# Design review: a minibinder against S-adenosylmethionine decarboxylase proenzyme

The target was the S-adenosylmethionine decarboxylase proenzyme from Candidatus Curtissbacteria.

Target sequence: MQTKRYHIICDLKNCNEKIKDKQAIREFLEGFVKMLNMTILEGPIIAEGLPENPGLSAVVIIDYSDISVHSFTKYDEALIDIFSCKEFNKELALDYCLKFFGVDKENSRIKEIWWG

Starting binder: MSEEELRKLREELVKELSEIVEGLLRLSDRHRDLIEIMYDAAVDQLKKGKSKEEIERTYESARNFFEFQRERA

The two are predicted to dock like this:
């Protein structure tokens, strides 16, 4: 059986204030992993950006690869990256990202990459 | 599976999710906004499901999310 790779990148604009809140980012990642029916192996690990480029950067390692979030709080933007060798409901995953951060679909840009 | 069987499956799983969410919200107000948002998202995706597999995958994803929230309640 050929191992498949699923890579989805979400660029979100006009995000709500949760992009500035470490606990909210942690809850986002933990809930996301459960929604994907996967298991956390390490993290979430959350770091603050330097004052000249403020934001939060977080990553969680899961049993099928990883999820990362990078917020850019000067611009109210976030970049979310889901990399998995297990198929998941991409439409539900996108909807979760949009709703969690309060982003209308037209203020998002999605890239999907598949190989295997 | 026929269109009628898919329609019945969607309706049954929406009903099951609503019962799970109502039960969760009676136990705790913790993260109520997120739970309600995720419920709406899951219902939308269940109604758009075009195969048994797609519909059941969506339901499983939503149920696992809500069970996680219940464990933390």
């Amino acid at each position: 059986m050929q191992t498949k790779r699923y890579h989805i990148i979400c660029d979100l604009k006009n995000c709500n204030e949760k992009i500035k809140d470490k606990q909210a980012i942690r809850e986002f990642l933990e809930g996301f992993v459960k929604m994907l029916n996967m298991t956390i192996l390490e993290g979430p690990i959350i770091a603050e950006g330097l004052p000249e480029n403020p934001g939060l950067s977080a990553v969680v390692i899961i049993d099928y690869s990883d999820i990362s979030v990078h917020s850019f709080t000067k611009y109210d933007e976030a970049l979310i990256d889901i990399f998995s060798c297990k198929e998941f409901n991409k439409e539900l995953a996108l909807d979760y990202c949009l709703k969690f951060f309060g982003v209308d679909k037209e203020n998002s840009r999605i890239k999907e990459i598949w190989w295997g | 599976m026929s269109e009628e069987e898919l329609r019945k499956l969607r309706e049954e799983l929406v009903k099951e999710l609503s019962e799970i969410v109502e039960g969760l919200l009676r136990l705790s107000d913790r993260h109520r906004d997120l739970i309600e948002i995720m419920y709406d998202a899951a219902v939308d995706q269940l109604k758009k499901g075009k195969s048994k597999e797609e519909i059941e995958r969506t339901y499983e994803s939503a149920r696992n999310f809500f069970e996680f929230q219940r464990e933390r309640a």

Every structure and outcome here was a computational prediction, and none was measured in a laboratory.

## 1. Position 41

Mutating A to H at position 41 gave a poorer predicted binder than the starting design, which remained the reference. A41, in the binder's second helix, had only grazed target L92, D95 and K99. With histidine there, the complex could not be modelled reliably. A rigid, polar ring may have been a poor match for the space between those side chains.

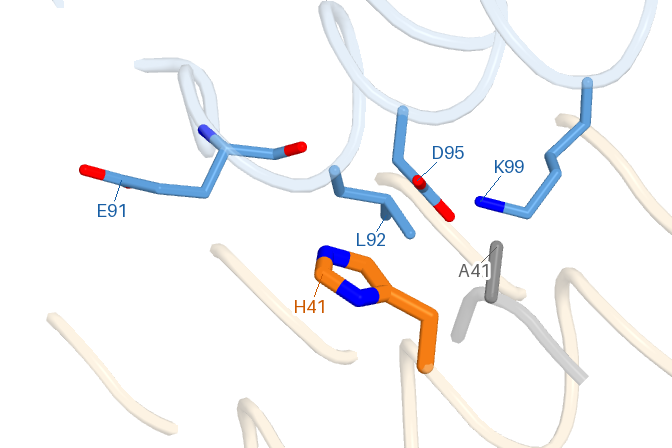
A to H at position 41 beside target E91, L92, D95 and K99, with the old side chain gray, the new one orange and target residues blue. The close-ups each come from a single predicted structure, whose polar contacts are dashed; the text counts only contacts that most of the models share.

## 2. Positions 30, 31 and 65

Combining R to I at position 30, H to W at position 31 and F to Y at position 65 was predicted to be severely damaging. In a binder loop, R30 had brushed target E27 and H31 had hydrogen-bonded to it, while F65 in the third helix lay against target G31, M35 and Y96. The variant had no dependable binding mode. Disturbing the loop's hydrogen bond or burying a hydroxyl in a nonpolar patch could each have been responsible.

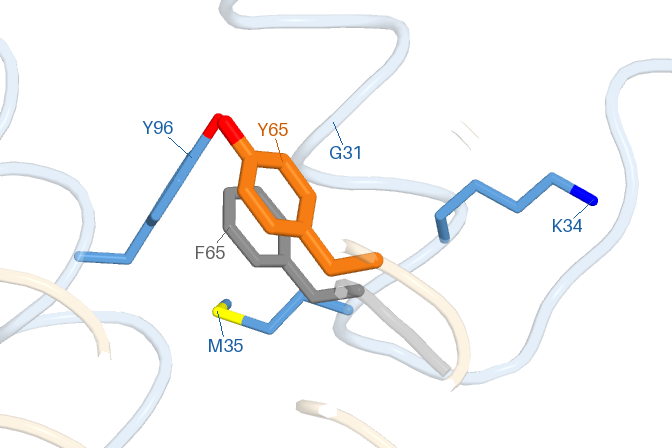
F to Y at position 65, with target G31, K34, M35 and Y96.

## 3. Position 30

The mutation R to H at position 30 was predicted to be tolerated, without benefit, and was not kept. Arginine had made only marginal contact with target E27, and histidine made no lasting contact. This loop position appeared to contribute little, despite the opposite charges of arginine and glutamate.

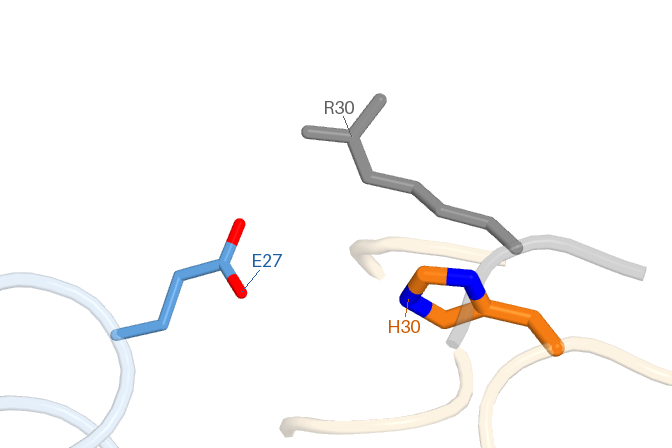
R to H at position 30, with target E27.

## 4. Positions 37, 41 and 61

With I to R at position 37, A to G at position 41 and S to D at position 61, predicted affinity decreased sharply. Binder I37 had rested against target K99, and S61 had hydrogen-bonded to the backbone of target M35. The new contacts could not be established, but each mutation carried a plausible cost. Arginine brought positive charge toward a lysine, glycine tends to destabilize helices, and charged aspartate cannot donate a hydrogen bond as serine can.

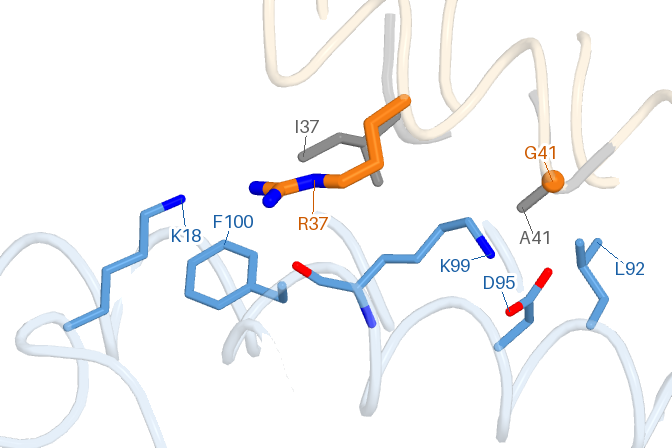
I to R at position 37 and A to G at position 41, overlaid on the reference pose with target K18, L92, D95, K99 and F100.

## 5. Position 61

On its own, S to W at position 61 produced a much poorer predicted binder. Serine, in the third helix, had fitted against target M35 while bonding to its backbone, and no trustworthy complex emerged with tryptophan. The likely reading was that this close approach needed a small side chain and left no room for an indole ring.

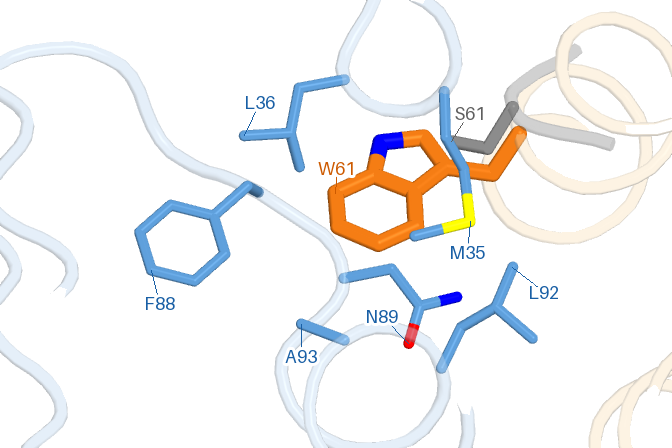
S to W at position 61, with target M35, L36, F88, N89, L92 and A93.

## 6. Position 64

Changing N to S at position 64 left predicted affinity essentially unchanged, and the reference stood. Asparagine had hydrogen-bonded to target N37, whereas the shorter serine bonded to the backbone of target K34. Binder R57 also gained a salt bridge to target E87. This third-helix site seemed able to trade one polar contact for another.

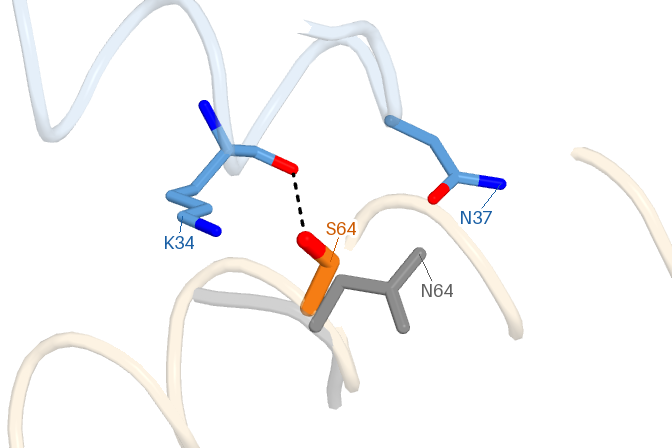
N to S at position 64, with target K34 and N37.

## 7. Position 41

The mutation A to L at position 41 was predicted to be advantageous, and this variant became the reference. Where alanine had scarcely reached the target, leucine packed against its D95, Y96 and K99. Binder D33 and D40 gained salt bridges to target K18 and K99 respectively, and binder L34 met target E27. In exchange, binder Q45 lost contact with target E91, and binder T58 lost its hydrogen bond to target N89.

Leucine probably filled an underused space lined by the tyrosine ring and the hydrocarbon part of the lysine. Since histidine had fared worse than alanine, shape and nonpolar character seemed to matter as well as size.

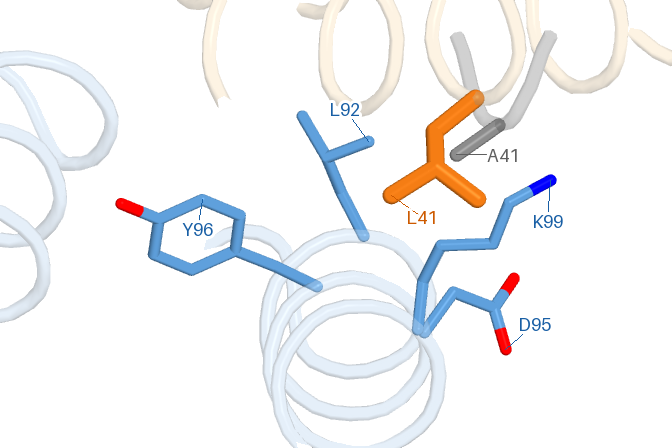
A to L at position 41, with target L92, D95, Y96 and K99.

## 8. Positions 33, 57 and 68

Together, D to Y at position 33, R to S at position 57 and F to Y at position 68 were predicted to be neutral and were not adopted. Binder Y33 gave up the salt bridge to target K18, instead packing against target K18 and F100 and hydrogen-bonding to target N16 and the backbone of K99 and F100. Binder Y68 stayed against target E30 and K34, lost G31 and added a hydrogen bond to E30. Neither residue at position 57 engaged the target consistently. The contacts did not explain why the added interactions brought no net gain.

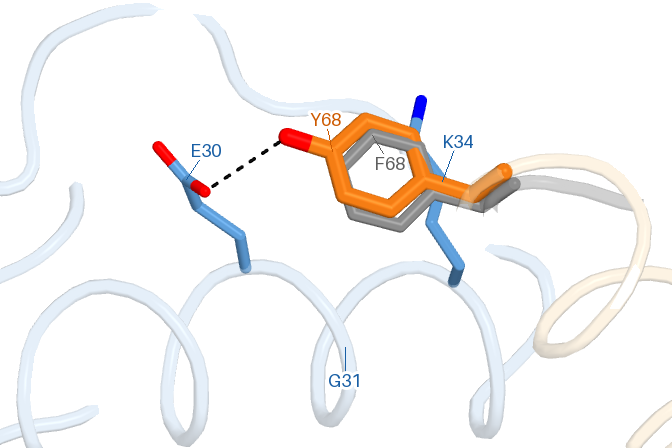
F to Y at position 68, with target E30, G31 and K34.

## 9. Positions 38, 45 and 69

A variant carrying M to W at position 38, Q to T at position 45 and Q to N at position 69 was a far poorer predicted binder. In the reference, M38 lay against target M35 and Y96, Q45 touched target L92 and hydrogen-bonded to N89, and Q69 skimmed target G31. The variant could not be placed with confidence. Tryptophan may have overcrowded the nonpolar center, or threonine may have been too short to replace glutamine.

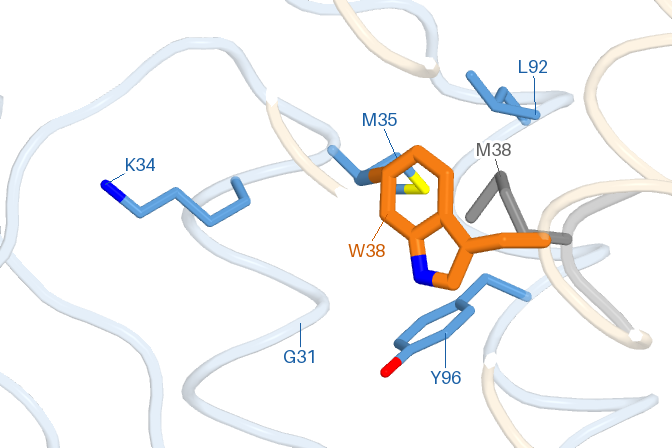
M to W at position 38, with target G31, K34, M35, L92 and Y96.

## 10. Positions 45 and 68

Pairing Q to L at position 45 with F to Y at position 68 greatly decreased predicted affinity and left the binding mode unresolved. Because Y68 had been tolerated among the mutations of variant 8, suspicion fell mainly on position 45. Leucine could in principle have packed against target L92, but it had no polar group to replace glutamine's hydrogen bond to target N89.

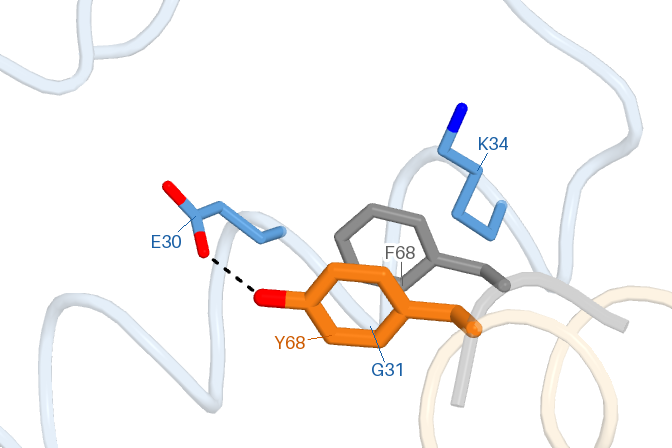
F to Y at position 68, beside target E30, G31 and K34.

## 11. Position 60

The mutation E to T at position 60 was predicted to be tolerated but did not displace the reference. Glutamate had lain at the fringe of target N37, and threonine made no persistent contact, suggesting a peripheral site. The salt bridge from binder D40 to target K99 also disappeared without evident cost, so it was probably dispensable.

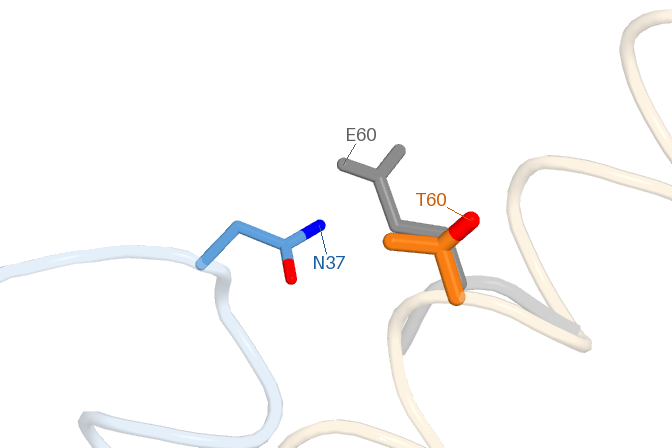
E to T at position 60, with target N37.

## 12. Positions 41, 48 and 61

Introducing L to M at position 41, K to I at position 48 and S to N at position 61 was predicted to be highly damaging. No reliable interface was obtained. Binder K48 had hardly met target E91, making the other mutations likelier causes. Flexible methionine may have fitted target D95, Y96 and K99 less well than leucine, and asparagine may have been too large beside target M35.

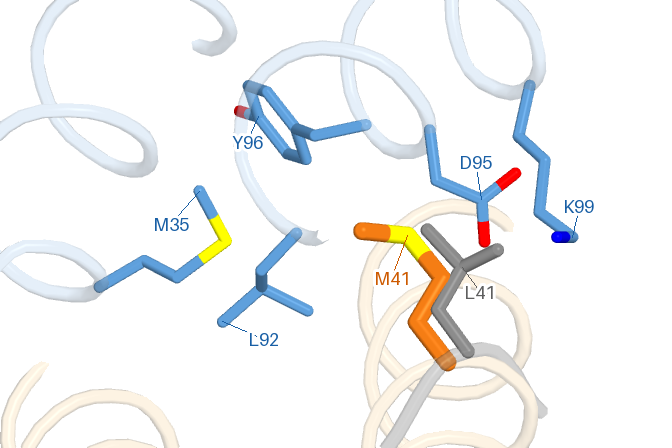
L to M at position 41, with target M35, L92, D95, Y96 and K99.

## 13. Positions 33, 42 and 72

After D to A at position 33, A to E at position 42 and R to F at position 72, predicted affinity decreased steeply. The mutations removed the charges behind the salt bridges from binder D33 to target K18 and from binder R72 to target E30. They also put a carboxylate where A42 had lightly touched the nonpolar target L92. Either effect could have mattered, and the modelled complex was too uncertain to separate them.

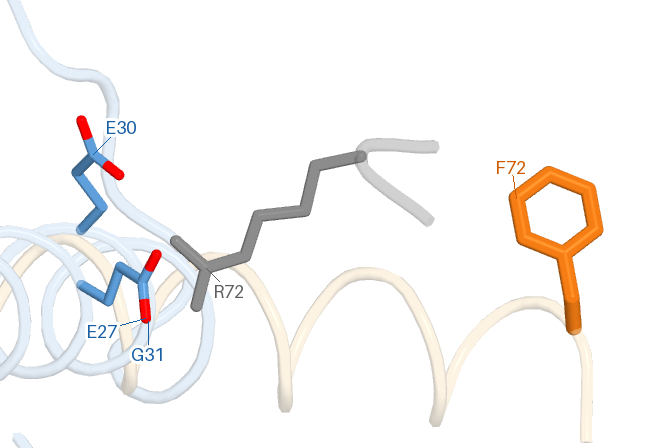
R to F at position 72, overlaid on the reference pose with target E27, E30 and G31.

## 14. Positions 60, 64 and 65

The combination of E to D at position 60, N to I at position 64 and F to R at position 65 made a much poorer predicted binder, with no well-defined placement on the target. Isoleucine could not keep asparagine's hydrogen bond to target N37. Perhaps more seriously, arginine put a charge where the phenyl ring had covered target G31, M35 and Y96, although that mutation was never tested alone.

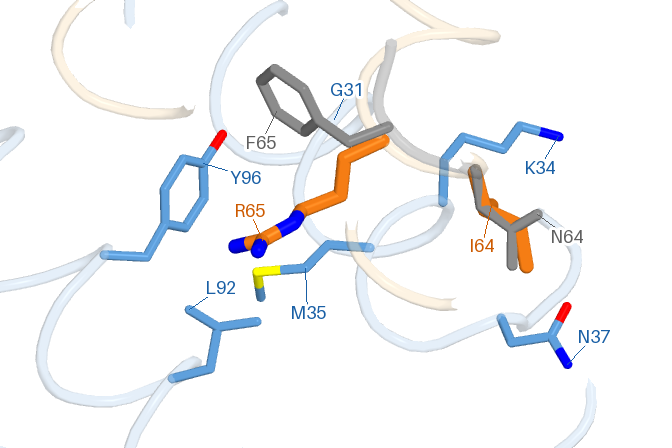
F to R at position 65 and N to I at position 64, overlaid on the reference pose with target G31, K34, M35, N37, L92 and Y96.

## 15. Positions 68 and 69

With F to Y at position 68 and Q to F at position 69, predicted affinity increased, and both mutations joined L41 in the reference. Binder Y68 again hydrogen-bonded to target E30 while lying against E30 and K34. Binder F69 packed against target E27 and G31, where glutamine had only brushed the glycine. Elsewhere, binder S61 gained a hydrogen bond to target N37, and binder M38 lost contact with target Y96.

Glycine leaves an open patch on a helix that a flat ring can cover. That suggested a role for F69, especially as earlier variants with Y68 had not improved, but the gain could be assigned only to the pair.

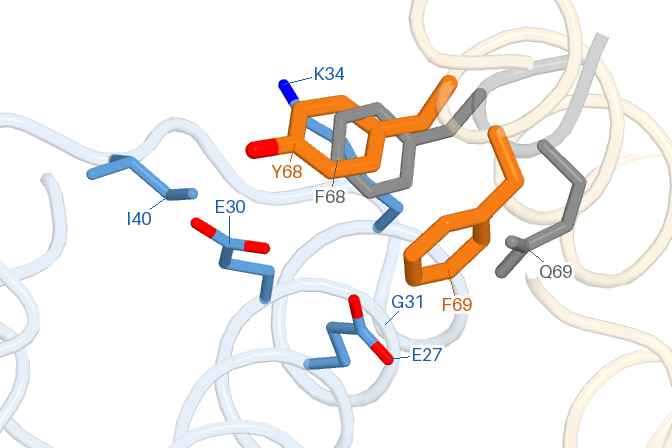
F to Y at position 68 and Q to F at position 69, with target E27, E30, G31, K34 and I40.

## 16. Positions 33, 34 and 45

Making D to Y at position 33, L to P at position 34 and Q to H at position 45 gave a better predicted binder, and all three were kept. Binder Y33 exchanged a salt bridge for packing against target K18 and F100, with hydrogen bonds to target N16 and the F100 backbone. Binder P34 retained leucine's contact with target E27 but lost Y96 and F100. It sat near the start of the second helix, where proline is usually easiest to accommodate.

Binder H45 lay against target E91 and L92 and hydrogen-bonded to target D95 in place of N89. Binder I37, D40 and L41 gained packing against target Y96, K99 and L92 respectively, while the contacts from binder M38 to target L92 and from binder S61 to target N37 were lost. The second helix may have settled differently as a whole, and no single mutation could be credited.

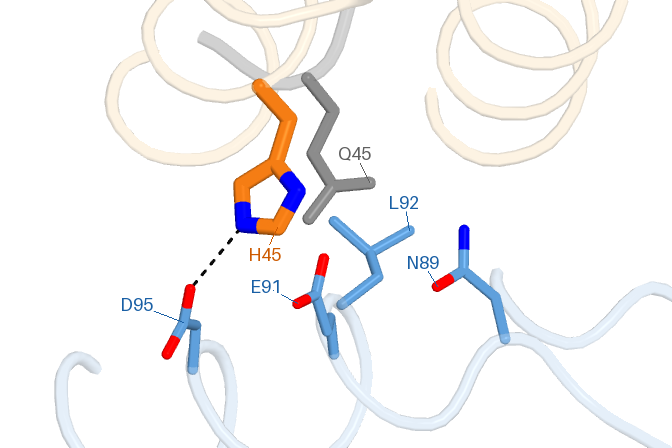
Q to H at position 45, with target N89, E91, L92 and D95.

## The final design and what the target favored

Variant 16 was the best design overall and a far better predicted binder than the start, with a confidently modelled interface.

Final binder: MSEEELRKLREELVKELSEIVEGLLRLSDRHRYPIEIMYDLAVDHLKKGKSKEEIERTYESARNFFEYFRERA

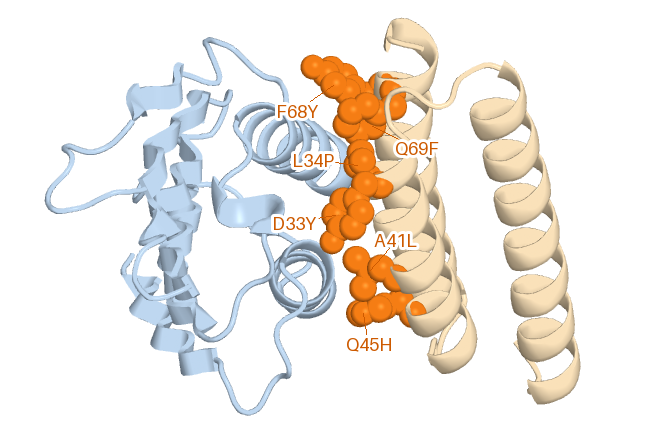
The final complex, with the target pale blue, the binder pale orange and side chains that differ from the start as orange spheres.

The predictions favored a nonpolar center, with binder I37, M38, L41 and F65 covering target M35, L92, Y96 and their neighbors. Leucine at position 41 had the most direct support, as the only single mutation that improved on its reference. Position 61 appeared to need a small hydrogen-bonding residue, since every variant that replaced its serine fared much worse.

Around that center, the predictions favored rings, though only as tested in combinations. Binder Y33, accompanied by P34, lay against target K18 and F100, while binder Y68 and F69 covered the target helix from E27 to K34. Position 45 suited a side chain able both to pack and to hydrogen-bond, such as histidine or glutamine. Binder H31 and N64 supplied further hydrogen bonds, and positions 30, 60 and 64 each accepted another polar residue.

The predictions argued directly against histidine at position 41 and tryptophan at position 61. Less certainly, because other mutations came with them, they disfavored extra bulk at position 38, a charge at 42, a purely nonpolar residue at 45, and a hydroxyl or charge at 65.